# Antibody variants against Syd

The target is Syd, a SecY-interacting protein, here from Alteromonadaceae. The site considered is mostly helical and mixes charged, polar and nonpolar side chains.

Target sequence: MSVQIDDALKQFFTLKQDNQQWVEYDCEWTSPCVNKVDEAQGLCSWQPIQREQSVNLDNINQALSLELHPDVVAFYCSFFAPTLDAEFAGNQLNLIQAWNAQDFTILQENIIGHLLMKQKLKQAPTVFIAATDDDQYIISVDNQTGAVMLEMVGRNPQRQLADSLASFILQLS

The binder is an antibody Fv, numbered sequentially along each chain.

Starting sequences: VH: QVQLQESGPGLVKPSETLSLTCTVSGFSISLAFLHWVRQAPGKGLEWLGVIYGDVYENYNTPFTSRLTISVDTSKNQFSLKLSSVTAADTAVYYCARHDIVYLDHWGQGTLVTVSS VL: EIVLTQSPDFQSVTPKEKVTITCRASQSIKNYLHWYQQKPDQSPKLLIKHASELESGIPSRFSGSGSGTDFTLTINSLEAEDAATYYCQQENNMRITFGQGTKLEIK

Folding the sequences together gives this model.
Amino acid sequence: MSVQIDDALKQFFTLKQDNQQWVEYDCEWTSPCVNKVDEAQGLCSWQPIQREQSVNLDNINQALSLELHPDVVAFYCSFFAPTLDAEFAGNQLNLIQAWNAQDFTILQENIIGHLLMKQKLKQAPTVFIAATDDDQYIISVDNQTGAVMLEMVGRNPQRQLADSLASFILQLS
Amino acid sequence: QVQLQESGPGLVKPSETLSLTCTVSGFSISLAFLHWVRQAPGKGLEWLGVIYGDVYENYNTPFTSRLTISVDTSKNQFSLKLSSVTAADTAVYYCARHDIVYLDHWGQGTLVTVSS
Amino acid sequence: EIVLTQSPDFQSVTPKEKVTITCRASQSIKNYLHWYQQKPDQSPKLLIKHASELESGIPSRFSGSGSGTDFTLTINSLEAEDAATYYCQQENNMRITFGQGTKLEIK
């Protein structure tokens, strides 16, 4: 399963690189992903950087006494990469990735905050993987089943988008 | 540059409420896990509680009836109120920031003496 | 509640010696045991995280080992500035406990 996530992400990154999608560049927030910088436009080309297999989210598991779904771990721990625009079934989204090591720390804090909110609201745990163009909605992984869900912030997920994270990623354009 | 600074009265009378404030900078207070820890003179560290925005709070068991921790995001401050204090509450009080499972940044501490 | 018990409470030590401090947890905490140094009139300072990972900026003479319930902090060639009190710490369900402390003094 986690190997499938790596492969799905590699395919997605290749698609976005082939489309020559440059990303915003900030010299005070750089990344090992940066290739060429266009300072006049404030943009850079990029490549995904595969991370060491020892990278994990075990601190979250310990802090909250839960087990994150293996697909979520593979999704966030396999690469450094930019957050990229994508479409799923005609709908716009931003697939979230950690840009650099500090961003990975912030991401972990945000995941804990999200999970604590779910606990406070007595909702089943989910983990976000994408933002949508409507700030009321996120795309998340159901931590029990691994299914990809459309989730209104503050509510239980409303609709299943895919049976698995790998299947979801493979359907992105 | 992450910074935390405790402030408040250094002397509190028995049976009254001890009230302290920690002012933070260099990070977003609303998205940080923030702790109070105290240390009685000549004694060890004692964890009091944690707060995360308006979402989550947790207190060490002996203090659940007397302790309130709160956040004021407009002032970048979080605070401690400990009611019905006795001489046993005399201690240096520290605020600290949580990096998931450990405390990576600490204030310098402020001594509070409980005495009539 | 998880109780951390340190040993010894106090130790008088000579510079250049190897010093070991132990911390025992009342139940398994895997490797989620962290060590702090506190010098007189100062706040605690993180030394070691996850039992054995040295915090950035900490001298390599400090090391940590152990898992489960038994943990050790080692100072491999004690220096005078290492005179301090050392605490172990764990976290479970966002709740923190500390060991009672081990005070090291230089002869």

Every structure and binding outcome here is computed, and none is measured. Each trial mutates the reference, meaning the best design so far, and only an improvement replaces it. The first reference is the starting design, which has no reliably predicted position on Syd.

## Trial 1: Heavy-chain tyrosine 56 to threonine, light-chain asparagine 92 to aspartate

This pair of mutations is predicted to be unfavorable for binding. It removes an aromatic ring from CDR-H2 and adds a negative charge to CDR-L3. Neither design has a dependable pose, so contacts cannot explain the decline.

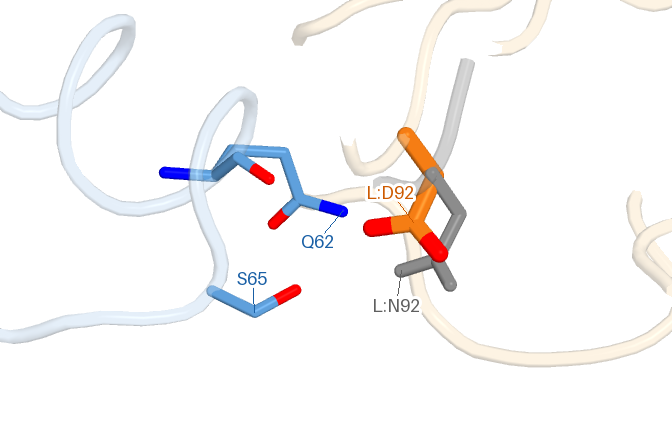
Light-chain asparagine 92 to aspartate, with the old side chain gray, the new one orange, and target Gln62 and Ser65 blue. Each close-up shows one of several predicted models, with close polar atoms joined by dashes; the text follows the consensus of the predictions, so the two can differ.

## Trial 2: Light-chain tyrosine 32 to serine

The expectation is that tyrosine 32 to serine weakens binding. This CDR-L1 position keeps a hydroxyl but loses its ring, and the binder's placement remains uncertain.

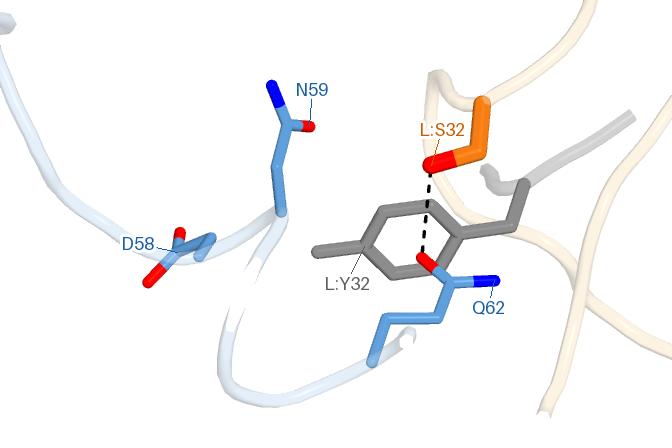
Light-chain tyrosine 32 to serine, with target Asp58, Asn59 and Gln62.

## Trial 3: Heavy-chain tyrosine 52 to serine, light-chain asparagine 92 to tyrosine

This variant's predicted affinity sinks below that of the reference. CDR-H2 loses a ring while CDR-L3 gains one, and their separate effects are unknown.

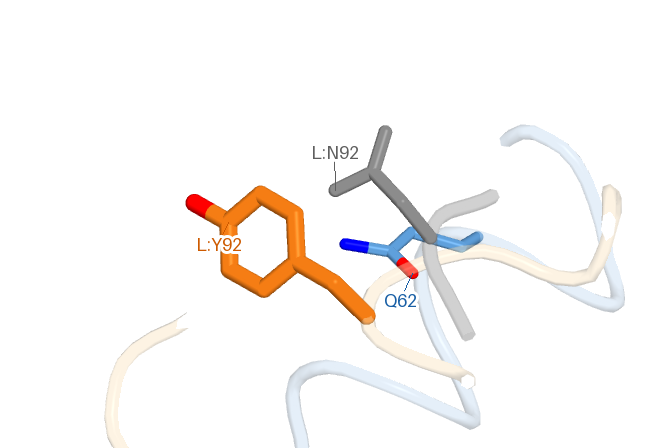
Light-chain asparagine 92 to tyrosine, with target Gln62 and the old binder overlaid on the new pose.

## Trial 4: Light-chain methionine 94 to tryptophan

The computed outcome of methionine 94 to tryptophan is negative for binding. A flexible CDR-L3 side chain becomes bulky and rigid, but no trustworthy pose shows whether crowding is responsible.

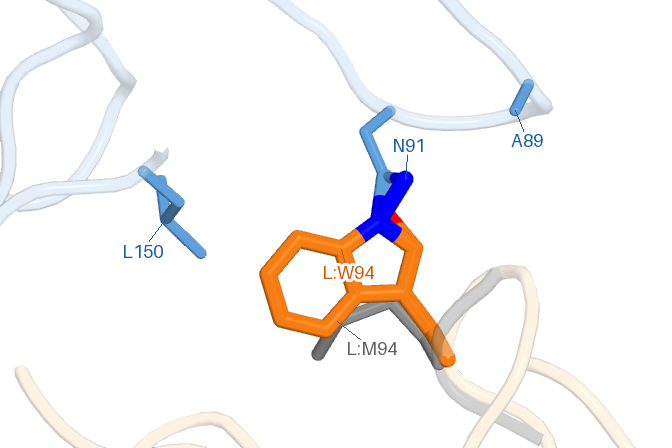
Light-chain methionine 94 to tryptophan, with target Ala89, Asn91 and Leu150 and the old binder overlaid on the new pose.

## Trial 5: Heavy-chain phenylalanine 33 to tyrosine, light-chain methionine 94 to phenylalanine

After these mutations, the binder is predicted to hold Syd more loosely than the reference does. CDR-H1 gains a hydroxyl and CDR-L3 a ring. Either could be costly, and the pose stays unresolved.

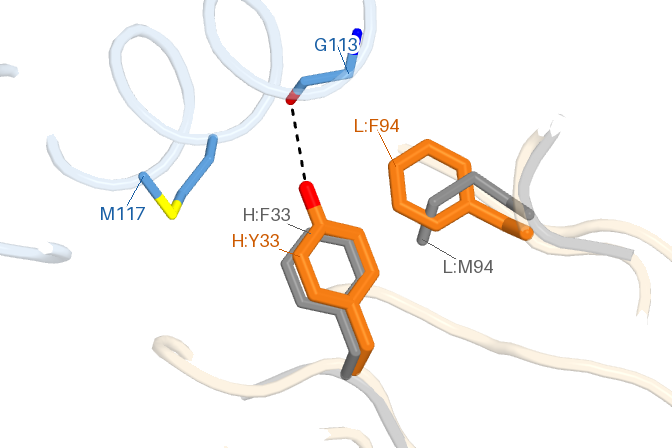
Heavy-chain phenylalanine 33 to tyrosine and light-chain methionine 94 to phenylalanine, with target Gly113 and Met117 and the old binder overlaid on the new pose.

## Trial 6: Heavy-chain leucine 31 to arginine and tyrosine 56 to glutamine

This combination is modelled as unfavorable for binding. It puts a positive charge in CDR-H1 and an amide in CDR-H2, making both loops more polar without settling the binder's position.

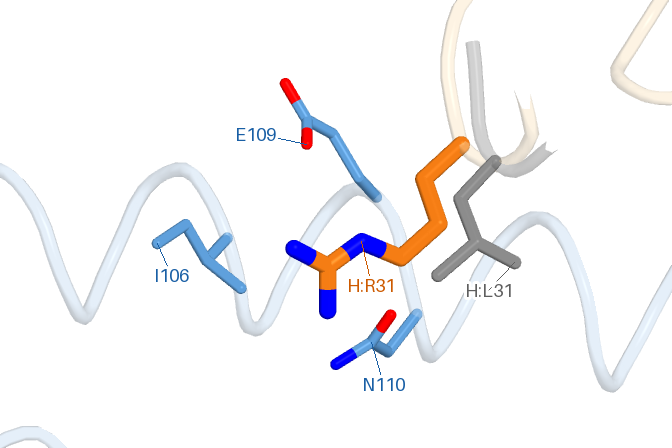
Heavy-chain leucine 31 to arginine, with target Ile106, Glu109 and Asn110.

## Trial 7: Light-chain asparagine 93 to phenylalanine

Asparagine 93 to phenylalanine is expected to weaken binding. A small hydrogen-bonding side chain in CDR-L3 becomes a hydrophobic ring, with no reliable contacts to interpret.

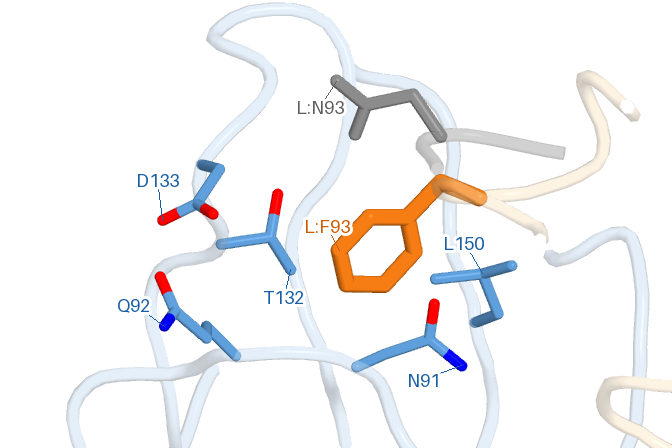
Light-chain asparagine 93 to phenylalanine, with target Asn91, Gln92, Thr132, Asp133 and Leu150 and the old binder overlaid on the new pose.

## Trial 8: Heavy-chain asparagine 58 to leucine, light-chain glutamate 91 to asparagine

The double variant's computed affinity falls below that of the reference. CDR-H2 becomes more hydrophobic and CDR-L3 loses a charge, yet no clear pose emerges. The starting design remains the reference.

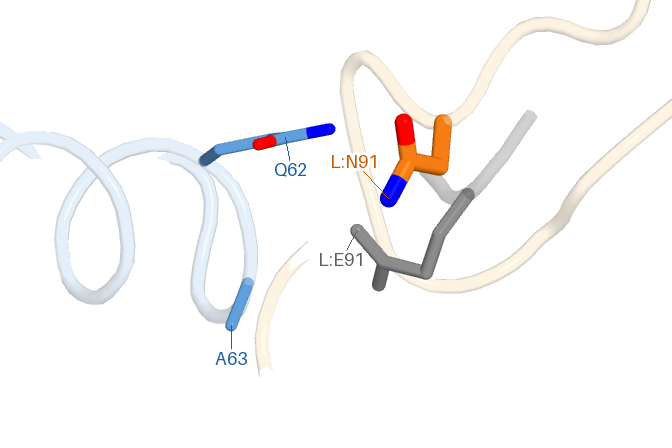
Light-chain glutamate 91 to asparagine, with target Gln62 and Ala63.

## Trial 9: Light-chain tyrosine 32 to phenylalanine

The computed outcome of tyrosine 32 to phenylalanine is positive for binding, and this variant becomes the reference. The binder now has a well-defined pose, with light-chain Phe32 lying against target Asp58, Asn59 and Gln62.

Only a hydroxyl has been removed. Polar residues also offer surfaces for a ring to rest on, and tyrosine's hydroxyl may have had to shed water there without finding a good hydrogen-bond partner.

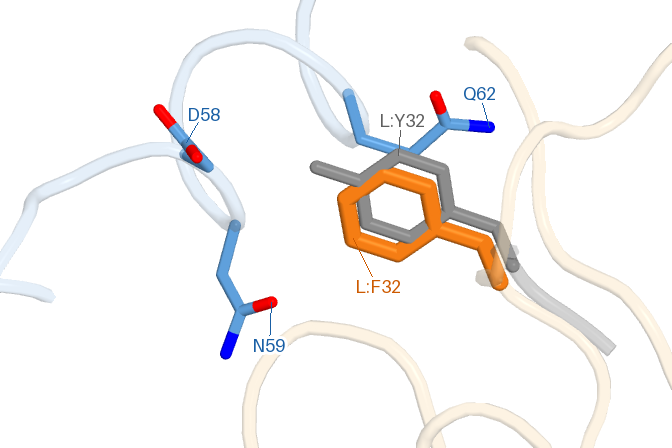
Light-chain tyrosine 32 to phenylalanine, with target Asp58, Asn59 and Gln62.

## Trial 10: Heavy-chain valine 101 to lysine, light-chain phenylalanine 32 to histidine

With both mutations, the binder is predicted to hold Syd far more loosely than the reference does. Heavy-chain Val101, in CDR-H3, and light-chain Phe32 both touch target Asn59 and Gln62 in the reference. Replacing them with a long, charged side chain and a polar ring leaves no dependable pose. That shared patch plausibly prefers nonpolar partners, although neither mutation is isolated.

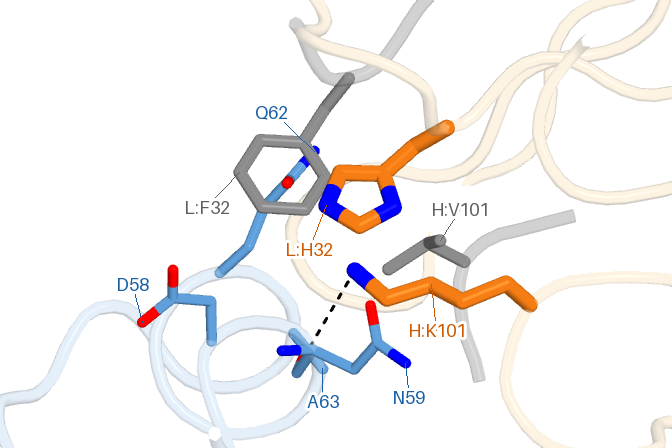
Light-chain phenylalanine 32 to histidine and heavy-chain valine 101 to lysine, with target Asp58, Asn59, Gln62 and Ala63.

## Trial 11: Light-chain phenylalanine 32 to glutamine

Phenylalanine 32 to glutamine is predicted to be strongly unfavorable for binding. The ring covering target Asp58, Asn59 and Gln62 is gone, and so is the defined pose. Glutamine could in principle hydrogen-bond to these residues, but together with serine and tyrosine, its result suggests that this position needs a ring without polar groups.

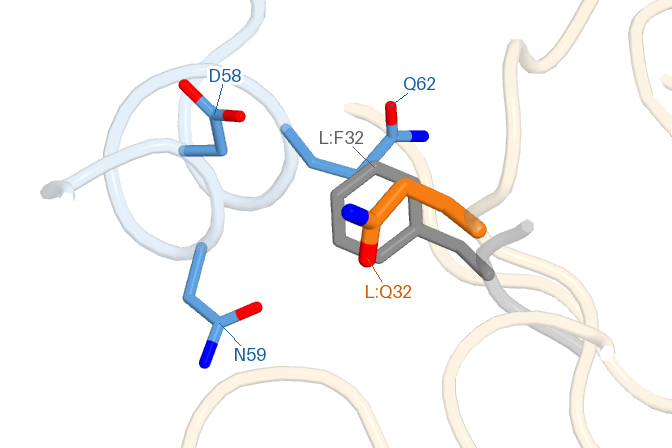
Light-chain phenylalanine 32 to glutamine, with target Asp58, Asn59 and Gln62.

## Trial 12: Heavy-chain leucine 31 to histidine

The expectation is that leucine 31 to histidine leaves binding about unchanged, so the reference stands. Both side chains only graze target Glu109 and Asn110 from CDR-H1, which probably explains why their different chemistry matters little.

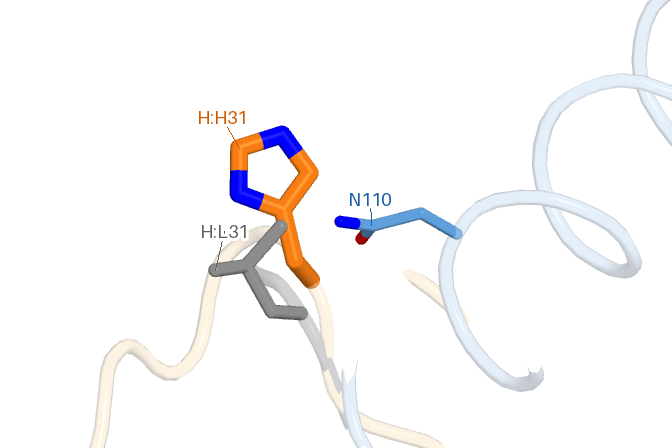
Heavy-chain leucine 31 to histidine, with target Asn110.

## Trial 13: Heavy-chain isoleucine 100 to leucine

With isoleucine 100 to leucine, predicted affinity stays roughly level, and the reference keeps isoleucine. This CDR-H3 residue retains contact with target Asn59 and Gln108 while trading Ile112 for Glu109. The two isomers branch differently but seem to fill the space comparably.

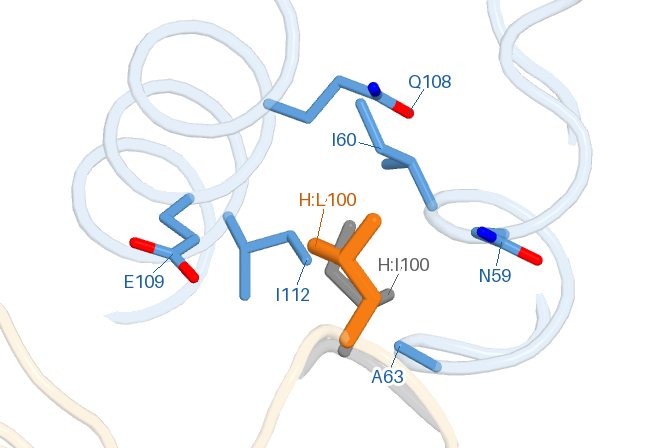
Heavy-chain isoleucine 100 to leucine, with target residues including Asn59, Gln108, Glu109 and Ile112.

## Trial 14: Light-chain glutamate 91 to leucine

The computed effect of glutamate 91 to leucine is positive for binding, and the mutation joins the reference. The residue keeps its backbone hydrogen bond to target Gln62 and now also meets target Ala63, whose methyl group likely suits leucine better than a carboxylate.

Nearby, light-chain Asn92 gains a hydrogen bond to the backbone of target Gln62, and light-chain Met94 reaches target Leu64. Heavy-chain Ile100 loses contact with target Ile112, but CDR-L3 as a whole appears better seated.

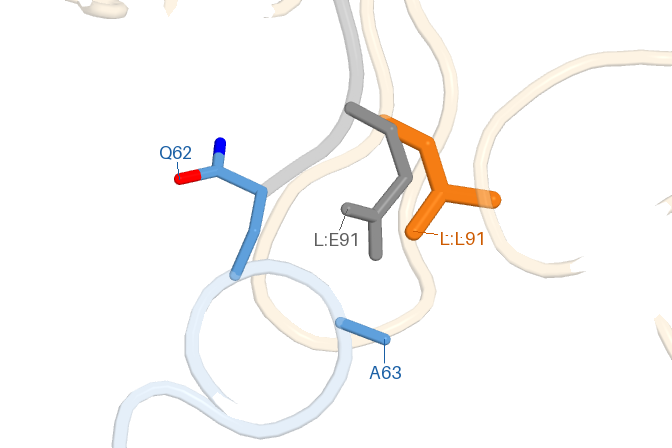
Light-chain glutamate 91 to leucine, with target Gln62 and Ala63.

## Trial 15: Heavy-chain leucine 31 to threonine and aspartate 99 to arginine

After these mutations, the binder is predicted to grip Syd more tightly, and both enter the reference. Heavy-chain Asp99, in CDR-H3, places a negative charge near target Glu109. Arg99 instead forms a salt bridge with Glu109 and lies against it and target Thr105. Heavy-chain Ile100 also gains contact with both.

Heavy-chain Thr31 makes no steady contact where leucine brushed the target, and heavy-chain Val55 leaves target Leu116. Turning repulsion into attraction is a plausible explanation, but the pairing prevents crediting either mutation alone.

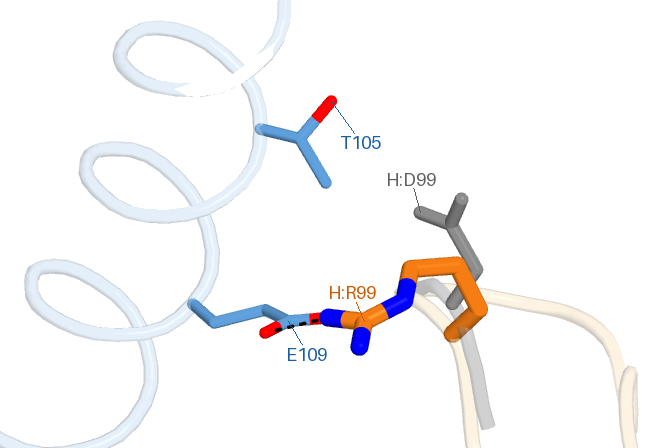
Heavy-chain aspartate 99 to arginine, with target Thr105 and Glu109.

## Trial 16: Light-chain leucine 91 to asparagine

Leucine 91 to asparagine is modelled as unfavorable for binding, so leucine stays. The backbone hydrogen bond to target Gln62 survives, but the contact with Ala63 disappears. Light-chain Asn92 loses its hydrogen bonds to target Gln62 and Ser65, and light-chain Met94 leaves target Leu64, although heavy-chain Val55 regains target Leu116.

Since asparagine is also uncharged, leucine's advantage probably involves nonpolar packing, beyond the simple removal of glutamate's charge.

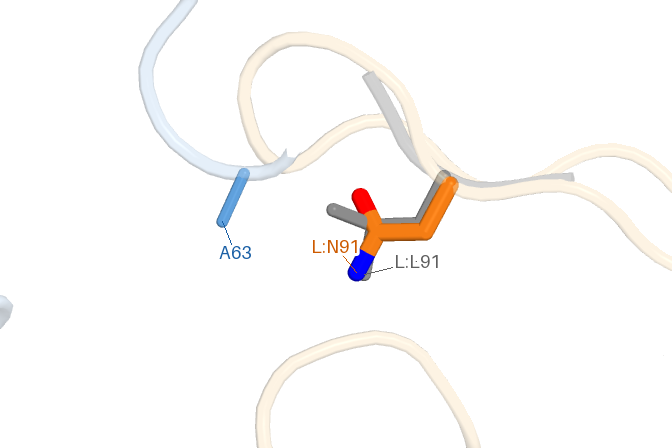
Light-chain leucine 91 to asparagine, with target Ala63.

## Trial 17: Heavy-chain tyrosine 56 to glutamine, light-chain asparagine 92 to phenylalanine

These mutations are expected to weaken binding, and neither is kept. Heavy-chain Tyr56 rests on target Leu116, whereas glutamine only skims Leu116 and Lys120. Light-chain Phe92 touches target Gln62 and Ser65 but cannot supply asparagine's side-chain hydrogen bonds. Lost hydrophobic packing, lost hydrogen bonding or both could be responsible.

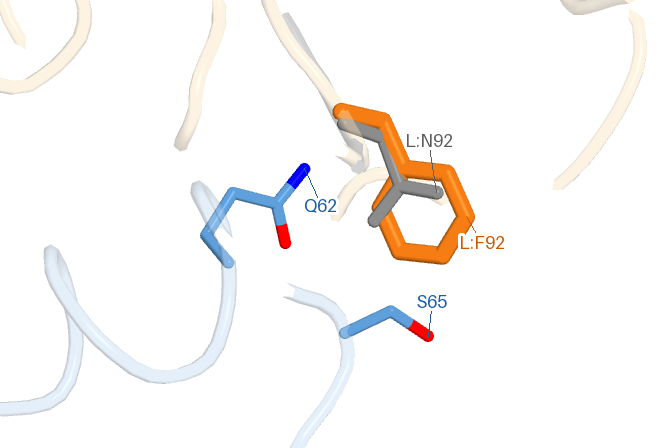
Light-chain asparagine 92 to phenylalanine, with target Gln62 and Ser65.

## The final design and what Syd wants from a binder

The best design is the variant from trial 15, predicted to bind far better than the start and with a confidently modelled interface. It carries heavy-chain leucine 31 to threonine and aspartate 99 to arginine, plus light-chain tyrosine 32 to phenylalanine and glutamate 91 to leucine.

Final sequences: VH: QVQLQESGPGLVKPSETLSLTCTVSGFSISTAFLHWVRQAPGKGLEWLGVIYGDVYENYNTPFTSRLTISVDTSKNQFSLKLSSVTAADTAVYYCARHRIVYLDHWGQGTLVTVSS VL: EIVLTQSPDFQSVTPKEKVTITCRASQSIKNFLHWYQQKPDQSPKLLIKHASELESGIPSRFSGSGSGTDFTLTINSLEAEDAATYYCQQLNNMRITFGQGTKLEIK

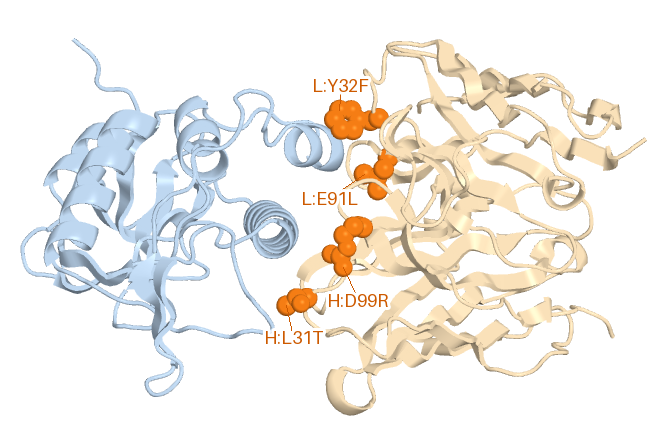
The final complex, with Syd pale blue, the binder pale orange, and side chains that differ from the start as orange spheres.

Along target Asp58 to Ser65, the predictions favor nonpolar packing supported by hydrogen bonds. In the light chain, this means phenylalanine at 32, leucine at 91 and a hydrogen-bonding asparagine at 92. Light-chain Asn93 and Met94 bond backbone to backbone with the target, Met94 also contacts target Ala63, Leu64 and Leu116, and light-chain His50 hydrogen-bonds to target Asn59.

Along target Thr105 to Lys120, the favored design sets a positive heavy-chain Arg99 opposite target Glu109. Aliphatic heavy-chain Ile100 spans both target segments, with leucine about equally acceptable, while Val101 covers target Asn59 and Gln62. Heavy-chain Phe33, Tyr52, Val55 and Tyr56 supply rings and nonpolar surface over target Ile112, Gly113, Leu116 and Met117, and the backbone of heavy-chain Asp54 bonds to target Lys120. Heavy-chain position 31 is peripheral.

The predictions argue against polar side chains at light-chain 32 and 91. More tentatively, because the evidence comes from paired mutations or uncertain poses, they disfavor an acid at heavy-chain 99, lysine at heavy-chain 101, removing the rings at heavy-chain 52 and 56, and adding rings at light-chain 92 to 94.